# A Two-Helix Minibinder Against a Crystallin Greek Key Domain

A methionine sits in a loop of the target, a vertebrate beta/gamma crystallin 'Greek key' domain-containing protein. Its flexible, nonpolar side chain lies on a surface otherwise rich in tyrosines and arginines.

Target sequence: MIIFYEDRNFQGHHYECSSECPDLTSNFRRCNSIRVDSGNWILYEHPNYRGYQYYLGKGEYPDFQQWMGFNDSIRSCRISPQHHGSFGVKMYEREDFRGQMMEFTEDCPNVYDRFRYRDINSCHVLDGYWMFYEEPNYRGRQYYLRPGEYRRYTDWGASSPKIGSFRRLHHY

Starting binder: MSRLEQIRGTKAGTLEGIHQLKRERNAARRAGASRGEVRALEREIGVLERFLDELWAAEDAQEARDRQ

Folding the sequences together gives this model.
Amino acid sequence: MIIFYEDRNFQGHHYECSSECPDLTSNFRRCNSIRVDSGNWILYEHPNYRGYQYYLGKGEYPDFQQWMGFNDSIRSCRISPQHHGSFGVKMYEREDFRGQMMEFTEDCPNVYDRFRYRDINSCHVLDGYWMFYEEPNYRGRQYYLRPGEYRRYTDWGASSPKIGSFRRLHHY
Amino acid sequence: MSRLEQIRGTKAGTLEGIHQLKRERNAARRAGASRGEVRALEREIGVLERFLDELWAAEDAQEARDRQ
Repeated sequence: MIIFYEDRNFQGHHYECSSECPDLTSNFRRCNSIRVDSGNWILYEHPNYRGYQYYLGKGEYPDFQQWMGFNDSIRSCRISPQHHGSFGVKMYEREDFRGQMMEFTEDCPNVYDRFRYRDINSCHVLDGYWMFYEEPNYRGRQYYLRPGEYRRYTDWGASSPKIGSFRRLHHY
Repeated sequence: MSRLEQIRGTKAGTLEGIHQLKRERNAARRAGASRGEVRALEREIGVLERFLDELWAAEDAQEARDRQ
């Protein structure tokens, strides 16, 4: 459950929400503080999950700077999925899951320290969500991968098969 | 929720939002959308890409703070 307050420090008109809401416009005019009693939430600046978005877990947020917001506009929200299970990804040298394969369940801050080849042309994300980075130490262009099959590097949005690091995303 | 977890969650969601907007822009181009419609999507993408840069900086700063 999440509670939106119009004024800072949990003052003023408030609205309680327990589920996804694509348009909060009729429920309050502004949002300057928030209480999250349960769940993890994604809040959006505009209706229909548009604009800036902010991830909030259980806690108190006495002003919009506490969720890194730039203004008092929150107009849609949804419950973020939680991942409590294992993590797994299989990375392949060639397209269509061919060639040498490496399997990971943990973060890798430097692929170059672990492998002789640097080209990952396909992968199968078995469990959890992962962030791939073109450079070591989580630098350079990044690519967000949900569970599923990626038969070539363009399937995760990359223009190159080079991956220098990757890590698990424990939350959406 | 720790501050670092909050930043990382916001970063992941922002990146997913950018990817979704890029898919929408590409679909709009294929459907023959006006130049104005495509530019509006491109502006949204740009705004979120700049926010992503700020989130990277915030993550770095928070990691340094947590080490102190």

All structures and binding outcomes described here were computed, not measured.

The binder's first helix ran past the target's Met68, Tyr55 and Tyr144, while its second covered Tyr52, Tyr54 and Phe70. Each variant was made from the best design so far and compared with it. Headings name the swaps in the binder.

## Isoleucine 7 to serine, alanine 12 to arginine

This variant was predicted to bind far more weakly than the starting design. Binder Ile7 had rested on target Met68, and Ala12 had grazed the target's Tyr144 and Tyr172. No reliable pose emerged, so lost nonpolar contact and added bulk both remained possible causes.

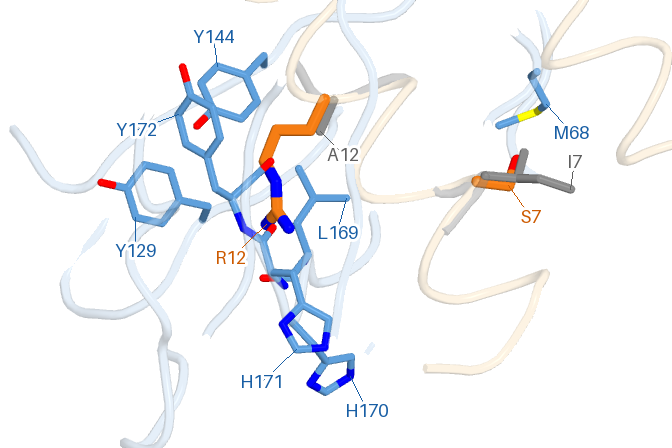
Isoleucine 7 to serine and alanine 12 to arginine, overlaid on the earlier pose, with old side chains gray, new ones orange and target residues, including Met68, Tyr144 and Tyr172, blue. In every panel, a dashed line is a polar contact in that particular model; the text counts only contacts that most of the models share.

## Arginine 3 to threonine, glycine 13 to glutamine

Predicted binding was much weaker. Binder Arg3 had hydrogen-bonded to the backbone of target Gln66, and the backbone of binder Gly13 to target Gln53. The variant could not be placed with confidence; threonine may have lacked reach, or glutamine may have crowded a close approach.

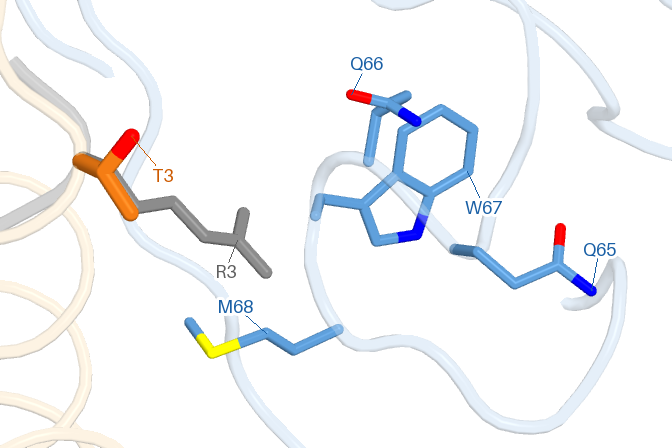
Arginine 3 to threonine on the earlier pose, near target Gln66 and Met68.

## Phenylalanine 51 to leucine, glutamate 54 to alanine

The pair was far inferior by the score. On the second helix, Phe51 had nestled among the target's Tyr52, Tyr54 and Phe70, with Glu54 also against Phe70. Smaller side chains plausibly left this aromatic patch underfilled, though the new pose was uncertain.

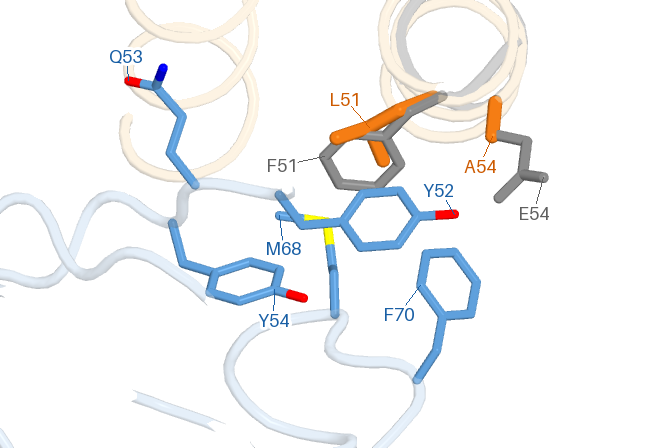
Phenylalanine 51 to leucine and glutamate 54 to alanine on the earlier pose, with target Tyr52, Tyr54 and Phe70.

## Histidine 19 to glutamate, phenylalanine 51 to arginine

This design was predicted to bind far worse and yielded no dependable pose. Binder His19 had only brushed target Tyr144. Replacing the well-packed Phe51 with a charged residue seemed the likelier cost, but the swaps were not separated.

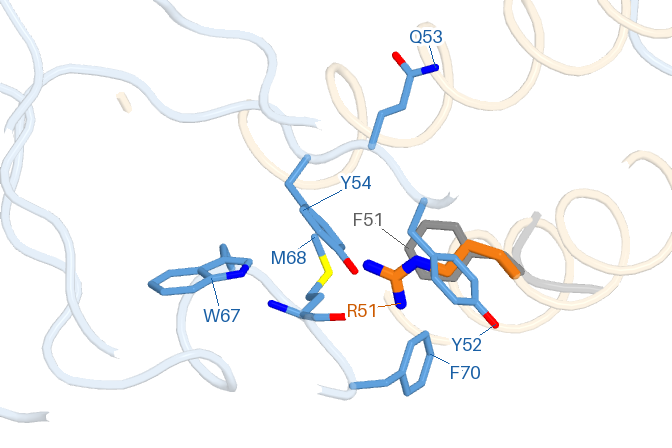
Phenylalanine 51 to arginine on the earlier pose, among target Tyr52, Tyr54 and Phe70.

## Glutamine 6 to lysine, glutamate 16 to lysine

With these lysines, predicted binding was far weaker. Binder Gln6 had hydrogen-bonded to the backbone of target Gln66, and Glu16 had lain against target Tyr144. The pose was unresolved, but extra positive charge may have suited this arginine-rich surface poorly.

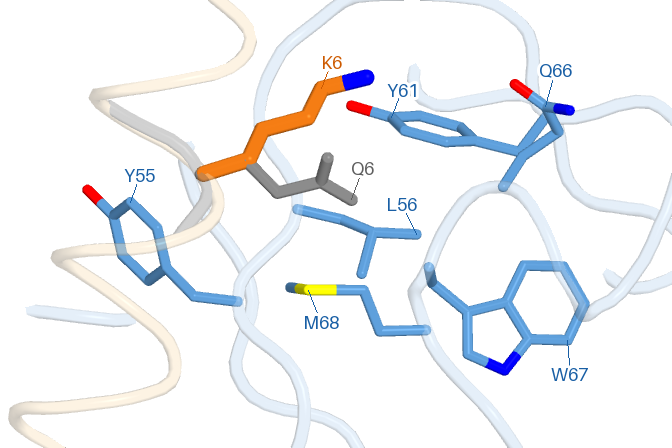
Glutamine 6 to lysine on the earlier pose, beside target Gln66 and Met68.

## Arginine 8 to phenylalanine

This single swap was far inferior by the score. Binder Arg8 had sat near target Arg167, so removing its charge might have been expected to ease repulsion. No trustworthy pose resulted, and the contacts did not explain the loss.

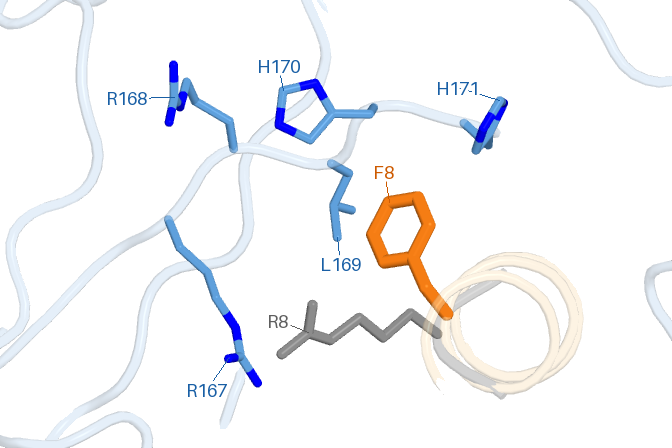
Arginine 8 to phenylalanine on the earlier pose, near target Arg167 and Leu169.

## Lysine 11 to isoleucine, glutamate 54 to arginine

The variant was predicted to bind more tightly and became the best design so far. Binder Lys11 had held a positive charge near target Arg167, whereas the neutral isoleucine merely skimmed target Gln142. Arg54 leaned on target Phe70 as glutamate had, and binder Trp56 lost contact with target Tyr133. Relief of repulsion was a plausible reason, although neither swap was tested alone.

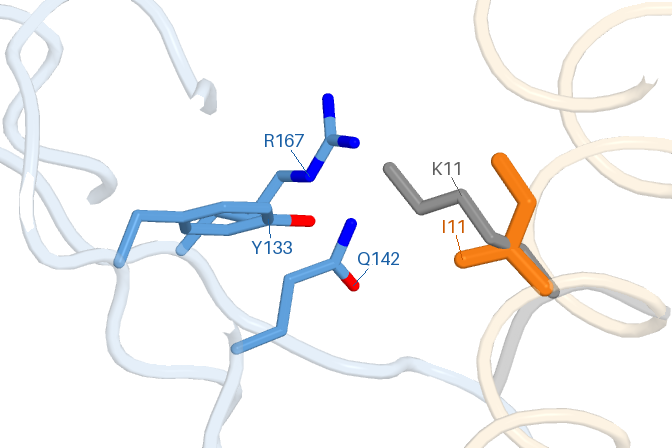
Lysine 11 to isoleucine, with target Tyr133, Gln142 and Arg167.

## Alanine 12 to arginine

Predicted binding became much weaker. Both side chains touched target Tyr172, but with arginine the binder shifted, and its Glu16 lost a salt bridge to target Arg146. The position apparently had little room for a long, charged residue.

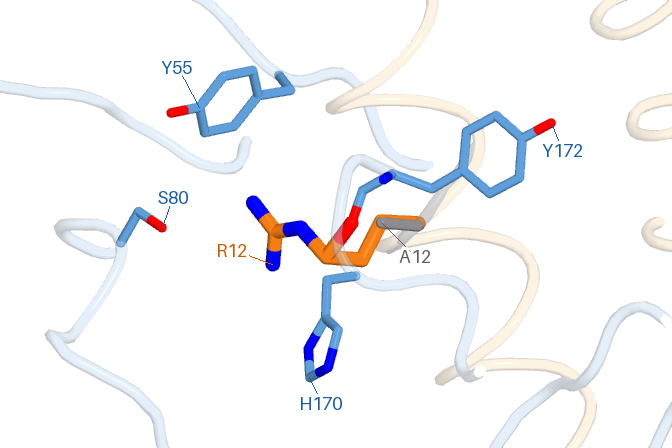
Alanine 12 to arginine, with the old binder overlaid on the new pose near target Tyr55 and Tyr172.

## Glycine 17 to threonine, glutamate 24 to glutamine

By the score, this variant was far inferior, and its placement was uncertain. Binder Gly17 had lain just within reach of target Gln53, and Glu24 had formed a salt bridge with target Arg50. Threonine's branched bulk or glutamine's lack of charge could have been responsible.

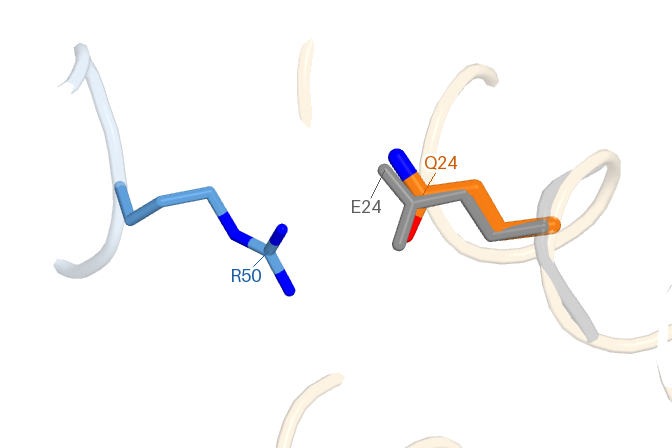
Glutamate 24 to glutamine on the earlier pose, opposite target Arg50.

## Glycine 9 to isoleucine

The design was predicted to bind far more weakly. Glycine had scarcely met target Tyr55, while isoleucine pressed against it and His171. The binder moved, and its Arg3 and Gln6 lost their hydrogen bonds to the backbone of target Gln66. The added bulk seemed to lever the first helix out of place.

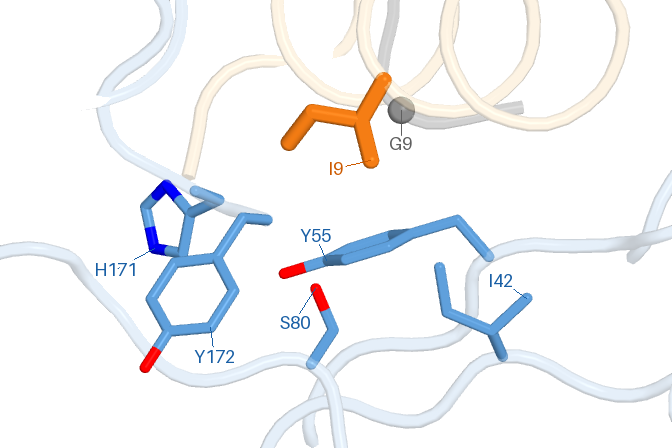
Glycine 9 to isoleucine, with target Tyr55 and His171.

## Threonine 14 to tyrosine

Predicted binding was far weaker here too. Binder Thr14 had made only glancing contact with target Gln53. A large ring may not have fitted, but there was no reliable pose to confirm this.

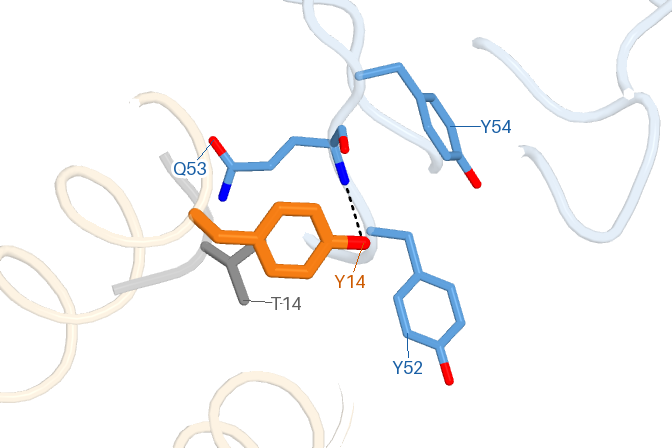
Threonine 14 to tyrosine, beside target Tyr52, Gln53 and Tyr54.

## Phenylalanine 51 to valine

This variant was predicted to bind much worse and could not be positioned confidently. The swap isolated binder Phe51, suggesting that a short nonpolar side chain could not replace its ring against the target's Tyr52, Tyr54 and Phe70.

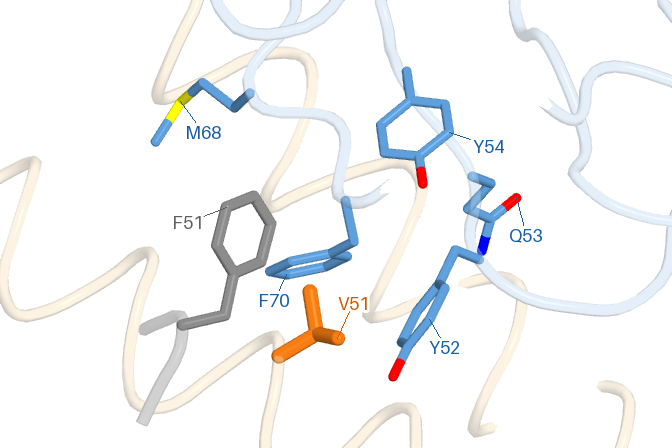
Phenylalanine 51 to valine, with target Tyr52, Tyr54 and Phe70.

## Arginine 8 to phenylalanine, valine 47 to arginine

Predicted binding was stronger, and both swaps were carried forward. Binder Phe8 replaced a like-charge pairing with packing against the target's Met131, Arg167 and Leu169. Arg47 kept valine's contact with target Tyr52, adding a hydrogen bond to it and a salt bridge to target Glu45, although binder Glu44 lost its bridge to target Arg50.

Phe8 alone had fared badly in the starting design. Its effect therefore seemed to depend on context, whether Arg47 or the swaps already made at positions 11 and 54.

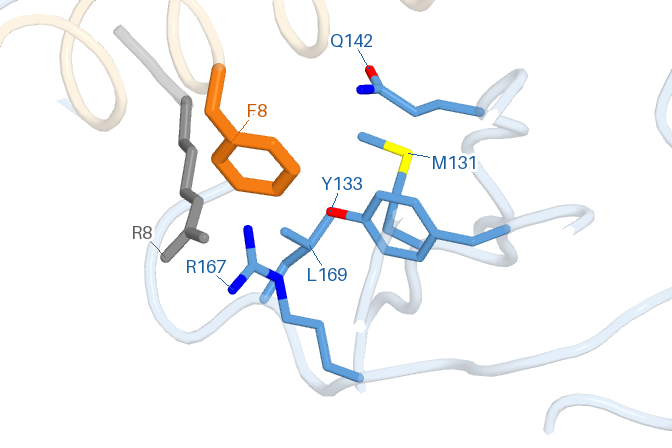
Arginine 8 to phenylalanine, with target Met131, Arg167 and Leu169.

## Glutamate 5 to histidine

The histidine variant was inferior by the score. Glutamate had grazed target Tyr55, and histidine added only faint contact with the target's His171 and Tyr172. Elsewhere, binder Glu16 left target Tyr144 while binder His19 gained a hydrogen bond to target Arg146. These mixed changes offered no clear explanation.

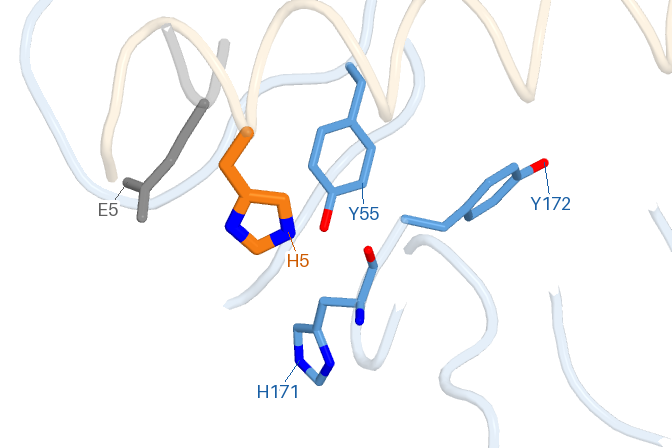
Glutamate 5 to histidine, near target Tyr55, His171 and Tyr172.

## Glutamate 16 to aspartate

This variant was predicted to bind better and became the best design so far. Aspartate, one methylene shorter, preserved both the packing against target Tyr144 and the salt bridge with target Arg146. Binder Arg23 no longer sat close to that arginine, which may have eased repulsion enough to outweigh contacts lost with the target's Met68 and Gln142.

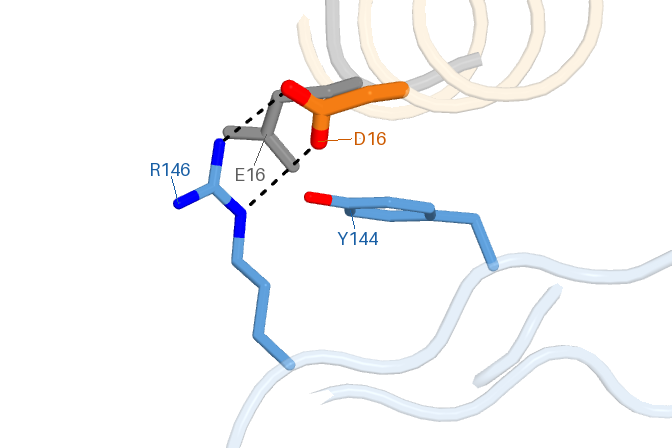
Glutamate 16 to aspartate, with target Tyr144 and Arg146.

## Arginine 3 to phenylalanine, aspartate 16 to phenylalanine

Together, these swaps gave weaker predicted binding. Binder Phe3 gave up the hydrogen bond to target Gln66 and hardly reached target Met68. Phe16 lay against the target's Tyr144 and Arg146 but could form no salt bridge. The rings apparently did not repay the lost polar interactions.

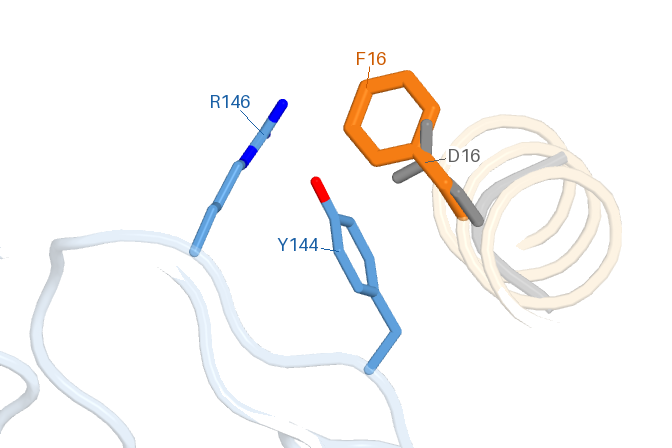
Aspartate 16 to phenylalanine, with target Tyr144 and Arg146.

## Glutamine 6 to valine, arginine 47 to proline

The variant was predicted to bind more weakly. Binder Val6 traded the hydrogen bond to target Gln66 for contact with target Leu56. Pro47 still touched target Tyr52 but lacked arginine's hydrogen bond and salt bridge. Either swap could have mattered, and proline may also have strained the second helix.

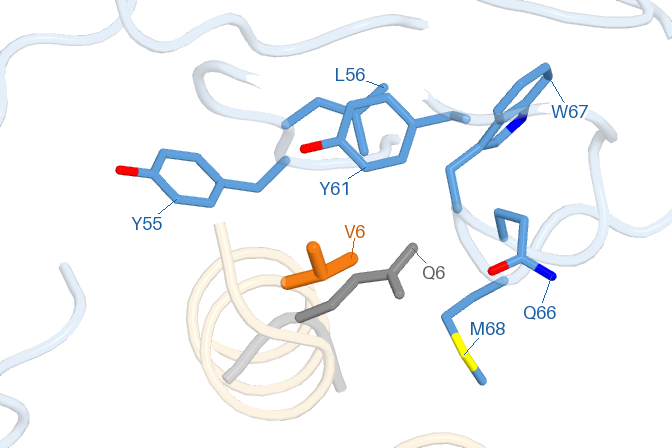
Glutamine 6 to valine, near target Leu56 and Gln66.

## Arginine 47 to alanine

Alanine was inferior by the score. It retained contact with target Tyr52 but lost the hydrogen bond to it and the salt bridge to target Glu45. Binder Glu44 regained its bridge to target Arg50 without making up the difference, which suggested that Arg47's polar contacts contributed in their own right.

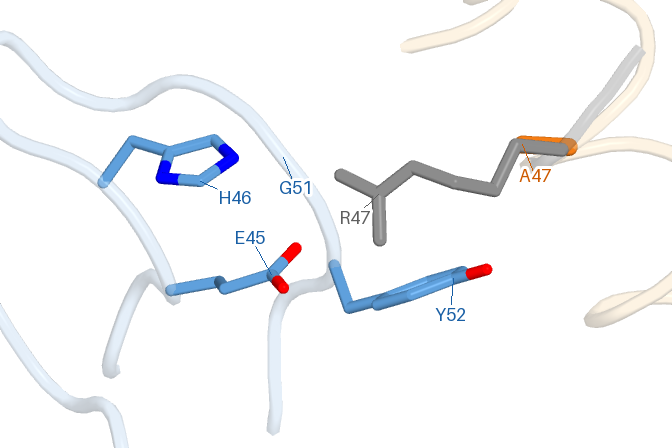
Arginine 47 to alanine, with target Glu45 and Tyr52.

## Glutamate 24 to alanine, phenylalanine 51 to histidine

Predicted binding was far weaker, with no dependable pose. Alanine removed the charge that had paired with target Arg50, and histidine offered a smaller, more polar ring to the target's Tyr52, Tyr54, Met68 and Phe70. Their separate effects remained unknown.

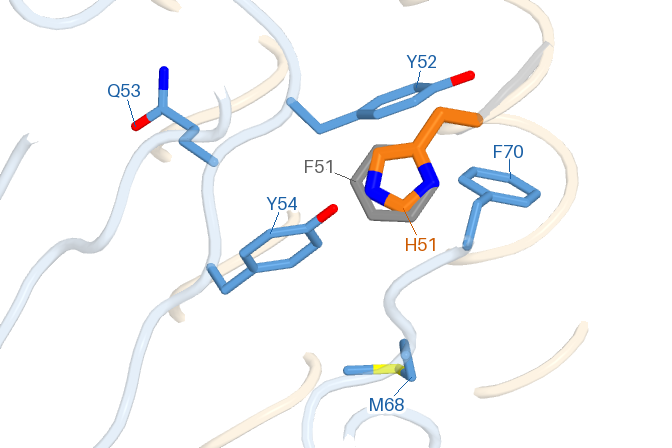
Phenylalanine 51 to histidine on the earlier pose, among target Tyr52, Tyr54, Met68 and Phe70.

## The final design

The best design overall combined arginine 8 to phenylalanine, lysine 11 to isoleucine, glutamate 16 to aspartate, valine 47 to arginine and glutamate 54 to arginine. It was predicted to bind far more tightly than the start, with a confidently modelled interface.

Final binder: MSRLEQIFGTIAGTLDGIHQLKRERNAARRAGASRGEVRALEREIGRLERFLDRLWAAEDAQEARDRQ

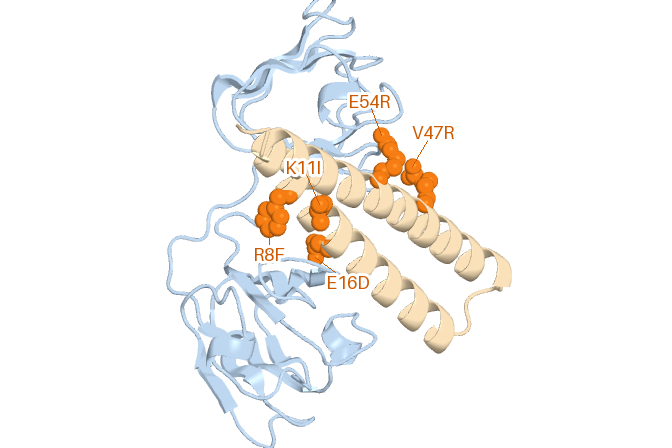
The final complex, with the target pale blue, the binder pale orange and side chains that differ from the start as orange spheres.

## What this target wants from a binder

The predictions favored phenylalanine at binder position 51, against the target's Tyr52, Tyr54, Met68 and Phe70; every variant that replaced it fared far worse. Binder Ile7 and Leu55 also covered Met68. Phe8 lay on the target's Met131 and Leu169, though it succeeded only alongside other swaps.

Around this packing, the predictions favored complementary charge: arginine at 47 for target Glu45, aspartate at 16 for target Arg146 and, on evidence from paired swaps only, glutamate at 24 for target Arg50 and a neutral residue at 11 near target Arg167. The better designs also kept Arg3 and Gln6, donors to the backbone of target Gln66.

The predictions disfavored trading those polar contacts for nonpolar ones, and strongly disfavored bulk at positions 9, 12 and 14, and possibly 13 and 17. Small residues there touched the target only modestly, but probably let the first helix lie close.